Mutations at the interface of a nanobody and a SpoU-type methyltransferase

The target is a tRNA/rRNA methyltransferase SpoU type domain-containing protein from Myxococcota.

Target sequence: MLELPIHRSLRFVLSSPHYPENVGAICRAMKTMGFSRLGIVRPSRLAMPSHPMAVKMAVKSWDVLEAAEIYDNIHEAIVGSDFVIGSTARRGVSGVLHPRPLAEKAVAWAAQGKRVSFLFGNEKSGLTSEELGLCDFIVRVPIAADQPSLNLAQAVQILTYELFSCALEQRAKTQG

Starting nanobody, numbered sequentially along the chain: EVQLVESGGGLVQAGGSLRLSCVASGIGANLDLMAWYRQPPGNERDWVATIVEDHTFYADSVKGRFTVSRDNAKNTLYLQMNSLEPEDTATYYCWDVNKEIWGQGTLVTVSS

All structures and binding outcomes described here are computed predictions rather than measurements.

(1) The predicted effect of the binder mutations Val52Ile+Asn98Tyr on binding is unfavorable relative to the starting design, the initial incumbent. Binder Val52, in CDR2, rests against target Val55 and Trp62, while Asn98, in CDR3, only grazes target Lys56. The variant has no reliable pose, so crowding by the larger isoleucine is only a possibility.

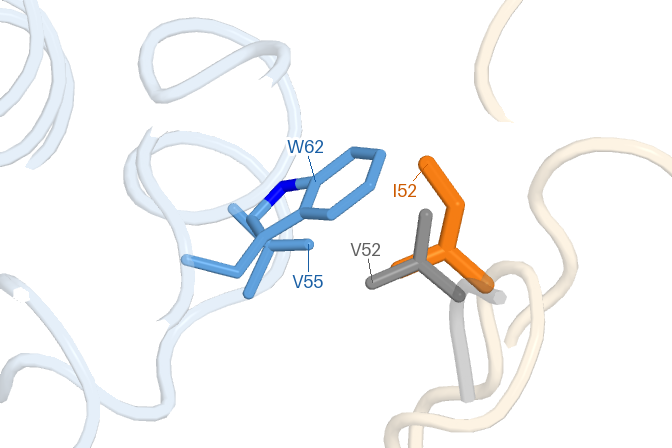
Val52Ile beside target Val55 and Trp62, with the old side chain gray, the new one orange and target residues blue. Each close-up shows one of several predicted models, with close polar atoms joined by dashes; a bond that most other predictions lack is treated as absent in the text.

(2) For Thr50Phe+Val52Phe+His55Tyr, modelled affinity declines steeply from the incumbent. The original CDR2 residues cover target Val55, Trp62 and Asp63, and binder His55 hydrogen-bonds to target Glu66. The new contacts are uncertain, but three larger aromatic side chains may exceed the space available.

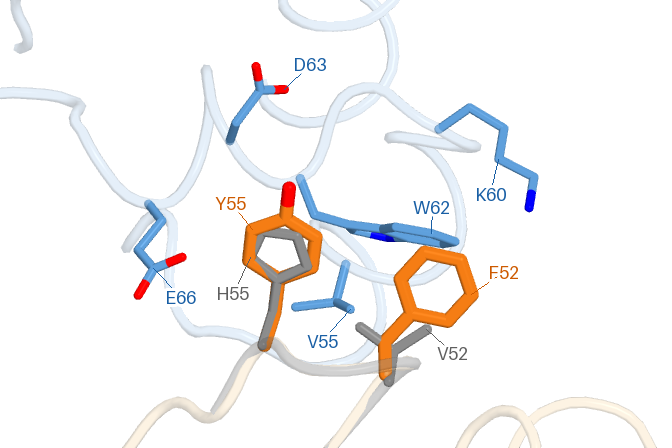
His55Tyr and Val52Phe, overlaid on the earlier pose, near target Val55, Trp62 and Glu66.

(3) The Glu53Asp+Tyr58Asn+Asn98Ser variant's engagement with the target is expected to fade. Binder Glu53 forms a salt bridge with target Lys60 and touches target Trp62, whereas binder Tyr58 and Asn98 make little or no contact. Aspartate keeps the charge with less reach, but without a dependable pose the cause stays open.

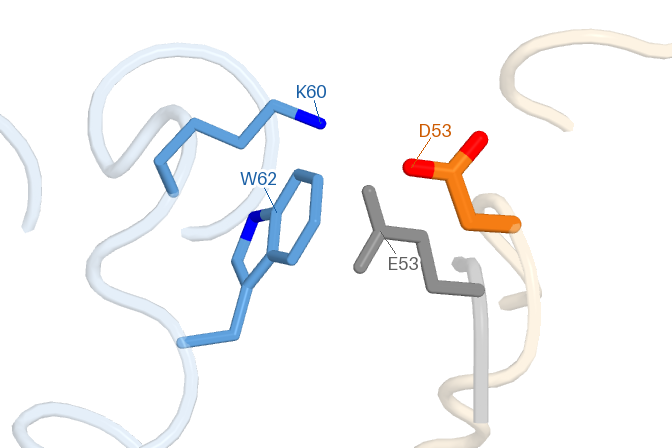
Glu53Asp with target Lys60 and Trp62.

(4) The computed effect of Val52Ile+Glu53Ile+His55Asn on binding is strongly unfavorable. All three original residues touch target Trp62, and the variant cannot be placed with confidence. Losing both the charge that pairs with target Lys60 and the histidine ring plausibly weakens this patch.

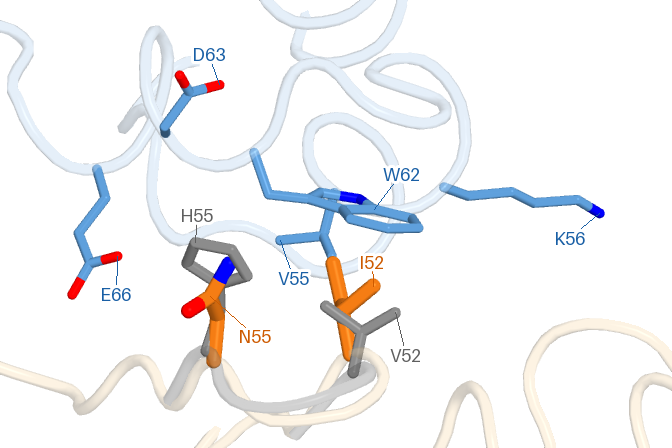
His55Asn and Val52Ile, overlaid on the earlier pose, near target Val55, Trp62 and Glu66.

(5) With Leu33Ser+His55Phe, predicted affinity falls far below the incumbent's, and no clear pose emerges. Serine offers little to replace the packing of Leu33, in CDR1, against target Lys56, while phenylalanine cannot make histidine's hydrogen bond to target Glu66. The two effects cannot be separated here.

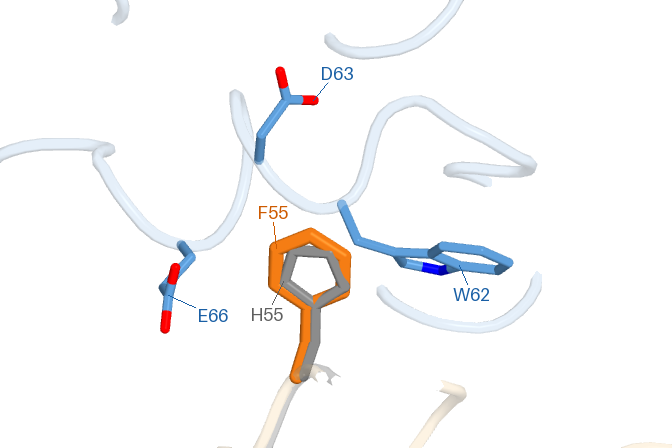
His55Phe with target Trp62, Asp63 and Glu66.

(6) The Asn98Asp+Lys99Arg variant's modelled engagement weakens. Binder Asn98 merely brushes target Lys56, and its CDR3 neighbour Lys99 has no persistent partner. The variant's placement is uncertain, and these sparse contacts do not explain the decline.

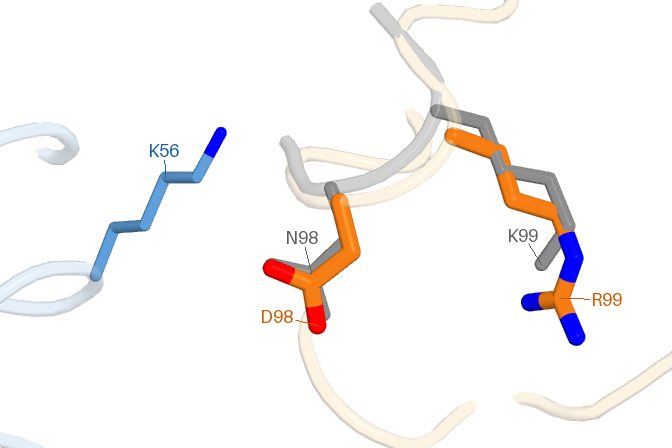
Asn98Asp and Lys99Arg near target Lys56.

(7) The prediction for Val52Ala+His55Arg+Asn98Asp is an unfavorable effect on binding. Alanine offers target Val55 and Trp62 less nonpolar surface than valine does. Arginine could in principle pair with target Glu66, histidine's former partner, but no trustworthy pose shows this. The starting design remains the incumbent.

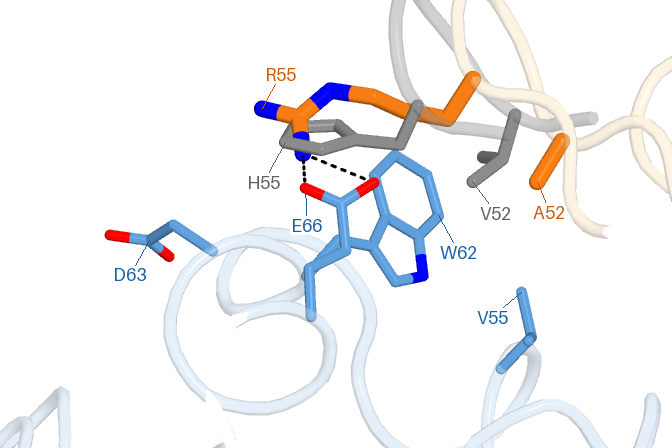
His55Arg and Val52Ala with target Val55, Trp62, Asp63 and Glu66.

(8) For Thr50Pro+Val97Met+Asn98Tyr, computed affinity improves greatly, and all three mutations are carried forward. Where threonine touches only target Val55, binder Pro50 also meets target Ser50 and Pro52, suggesting that its compact ring suits this surface. Binder Met97 retains valine's packing on target Pro52 and makes a backbone hydrogen bond to target Lys56, while binder Tyr98 has no lasting contact. In the framework, binder Asp46 gains a salt bridge to target Arg45, and binder Trp47 gains packing against target Arg45 and His51. No single mutation can take the credit.

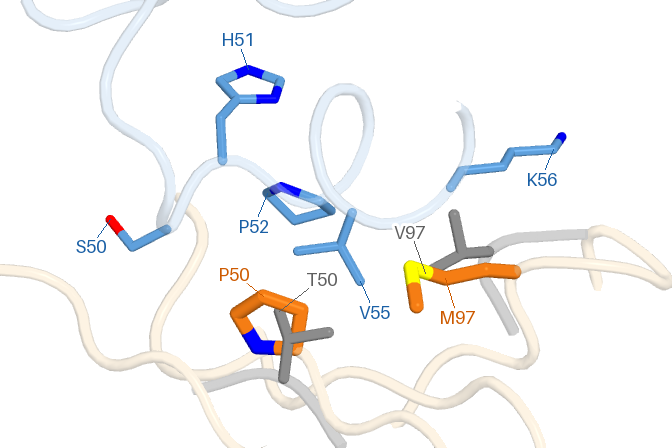
Thr50Pro and Val97Met with target Ser50, Pro52, Val55 and Lys56.

(9) The Leu33Ile+Phe57Lys variant's engagement is predicted to fade sharply. In the new incumbent, binder Leu33 only skims the target, but Phe57, in CDR2, lies against target Ser50, Val55, Leu65 and Glu66. Although the new contacts are unresolved, exchanging a ring for a flexible, charged chain on this partly hydrophobic patch seems the likelier cause.

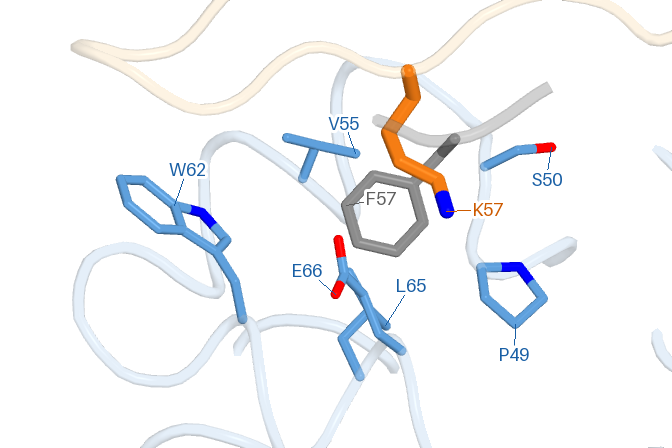
Phe57Lys with target Ser50, Val55, Leu65 and Glu66.

(10) The modelled effect of Pro50Asn+Ala59Gly on binding is severely unfavorable, leaving no convincing pose. Polar asparagine may fail to reproduce proline's fit against target Ser50, Pro52 and Val55. Binder Ala59 scarcely reaches target Ser50, although glycine there could loosen the backbone.

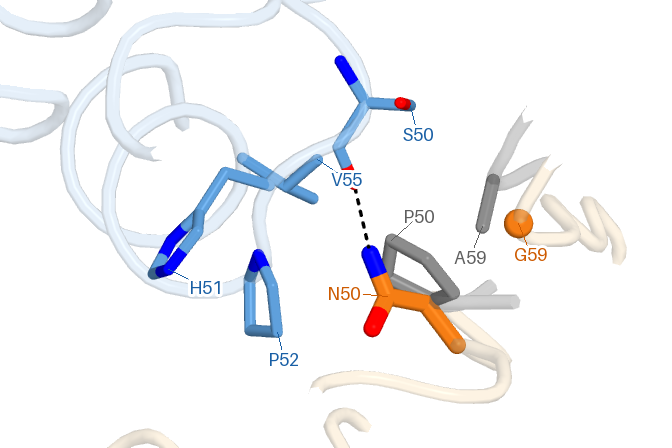
Pro50Asn and Ala59Gly with target Ser50, His51, Pro52 and Val55.

(11) With Val52Thr+His55Phe, predicted affinity improves, and this variant becomes the incumbent. Binder Thr52 keeps contact with target Trp62 but not target Val55. Binder Phe55 covers target Trp62, Asp63 and Glu66 without histidine's hydrogen bond, and binder Glu53 loses its contacts with target Lys60 and Trp62. These losses do not explain the gain. The phenyl ring may pack better, but the decline with Leu33Ser+His55Phe suggests that the accompanying residues matter.

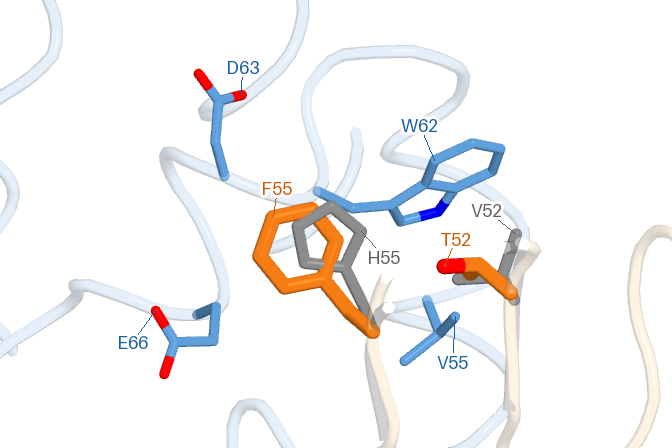
His55Phe and Val52Thr with target Val55, Trp62, Asp63 and Glu66.

(12) The Pro50Met+Phe57His+Glu100Phe variant's computed engagement drops steeply, and its pose is unreliable. It replaces both binder rings that meet target Ser50 and Val55, and removes the charge through which Glu100, in CDR3, forms a salt bridge with target Lys56. Any of these could contribute.

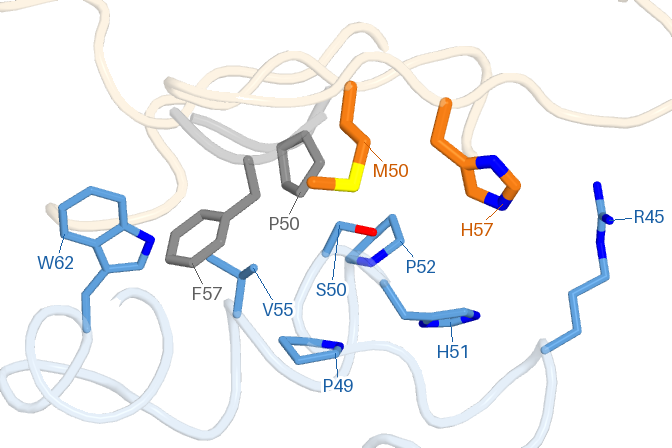
Pro50Met and Phe57His with target Ser50, Pro52, Val55 and Trp62.

(13) The predicted effect of Phe55Arg+Met97Val on binding is roughly neutral, so the incumbent stays. Binder Arg55 still lies against target Trp62 and Asp63 and adds a salt bridge to target Glu66. Binder Val97 gives up methionine's contacts and, along with binder Tyr98, packs against target Lys56, which loses its salt bridge to binder Glu100. Binder Ala35 now reaches target Pro52. Gains and losses may cancel.

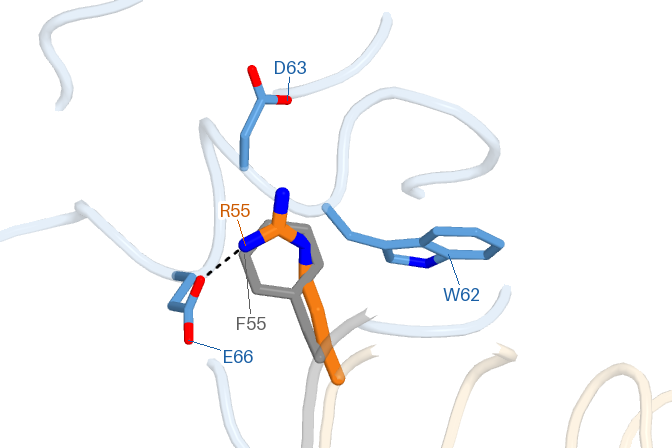
Phe55Arg with target Trp62, Asp63 and Glu66.

(14) For Leu33Gly+Thr52Leu+Phe55His, modelled affinity declines greatly. Binder Leu52 reaches target Val55 as well as Trp62, but binder His55 retains only target Trp62. Target Lys56 loses both the packing of binder Leu33 and the salt bridge from binder Glu100, and binder Met97 leaves target Pro52. New packing elsewhere apparently does not compensate.

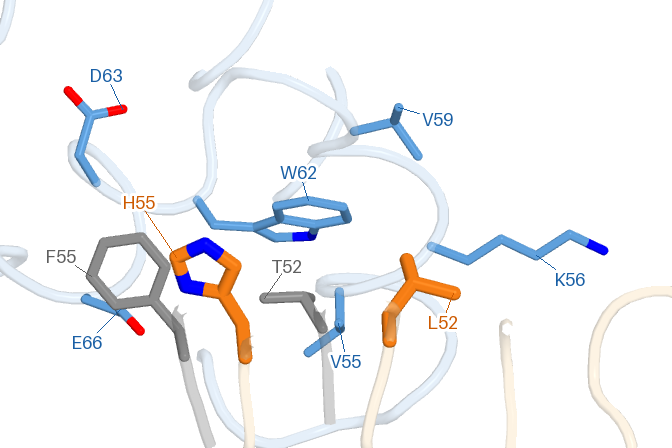
Phe55His and Thr52Leu with target Val55, Trp62, Asp63 and Glu66.

(15) The Pro50Val+Phe57Trp+Glu100Tyr variant's engagement is expected to weaken drastically. Binder Trp57 keeps phenylalanine's partners and adds target Trp62, but target Ser50 loses its packing with binder position 50 and a hydrogen bond with binder Trp47. Binder Tyr100 replaces the salt bridge to target Lys56 with a hydrogen bond and packing. The larger rings may add contact at the expense of fit.

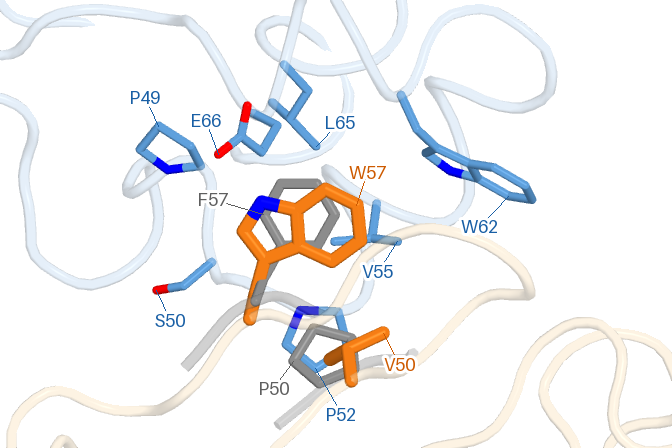
Phe57Trp and Pro50Val with target Ser50, Pro52, Val55, Trp62 and Leu65.

(16) The computed effect of Thr52Ile+Phe55Lys+Met97Tyr on binding is strongly unfavorable. Isoleucine adds bulk beside target Trp62, lysine removes the ring lying against it, and tyrosine puts a rigid ring where flexible methionine meets target Pro52. With no settled pose, poor fit remains an inference.

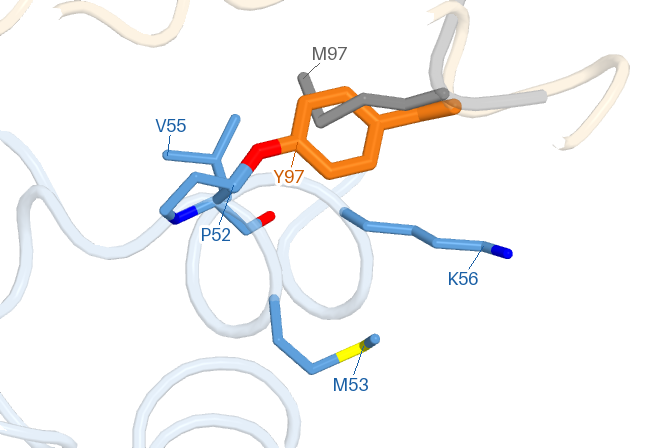
Met97Tyr with target Pro52, Met53, Val55 and Lys56.

The best design overall is variant 11, which carries Thr50Pro+Val52Thr+His55Phe+Val97Met+Asn98Tyr. It has a confidently modelled interface and is predicted to bind far better than the starting nanobody.

Final sequence: EVQLVESGGGLVQAGGSLRLSCVASGIGANLDLMAWYRQPPGNERDWVAPITEDFTFYADSVKGRFTVSRDNAKNTLYLQMNSLEPEDTATYYCWDMYKEIWGQGTLVTVSS

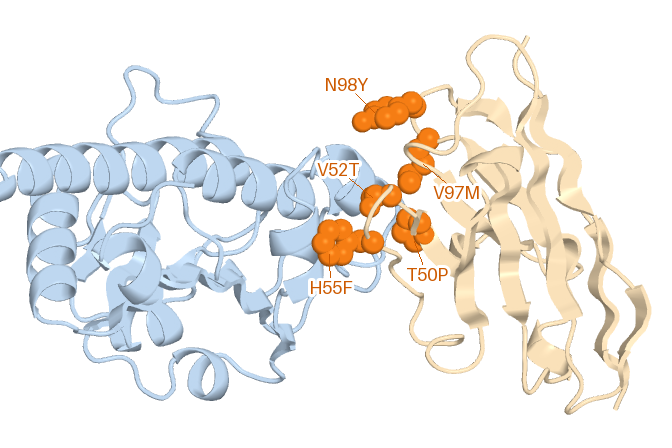
The final complex, with the target pale blue, the binder pale orange and side chains that differ from the start as orange spheres.

The predictions favor a closely fitted, largely nonpolar centre. Binder Pro50 and Phe57 meet target Ser50 and Val55, while binder Tyr37, Trp47, Pro50 and Met97 gather around target Pro52, with the tryptophan also hydrogen-bonding to target Ser50. Beside target Trp62, they favor a small, branched threonine at binder position 52 together with phenylalanine at 55, although arginine at 55 is tolerated alongside Met97Val. Acidic binder Asp46 and Glu100 pair with target Arg45 and Lys56 respectively, and binder Leu33 supplies aliphatic packing against that lysine.

The predictions disfavor enlarging binder position 52 or replacing binder Leu33, Pro50, Phe57 or Glu100, since every variant that does so declines. Because the mutations always come in groups, these preferences are best supported as a combination and remain inferences for any single position.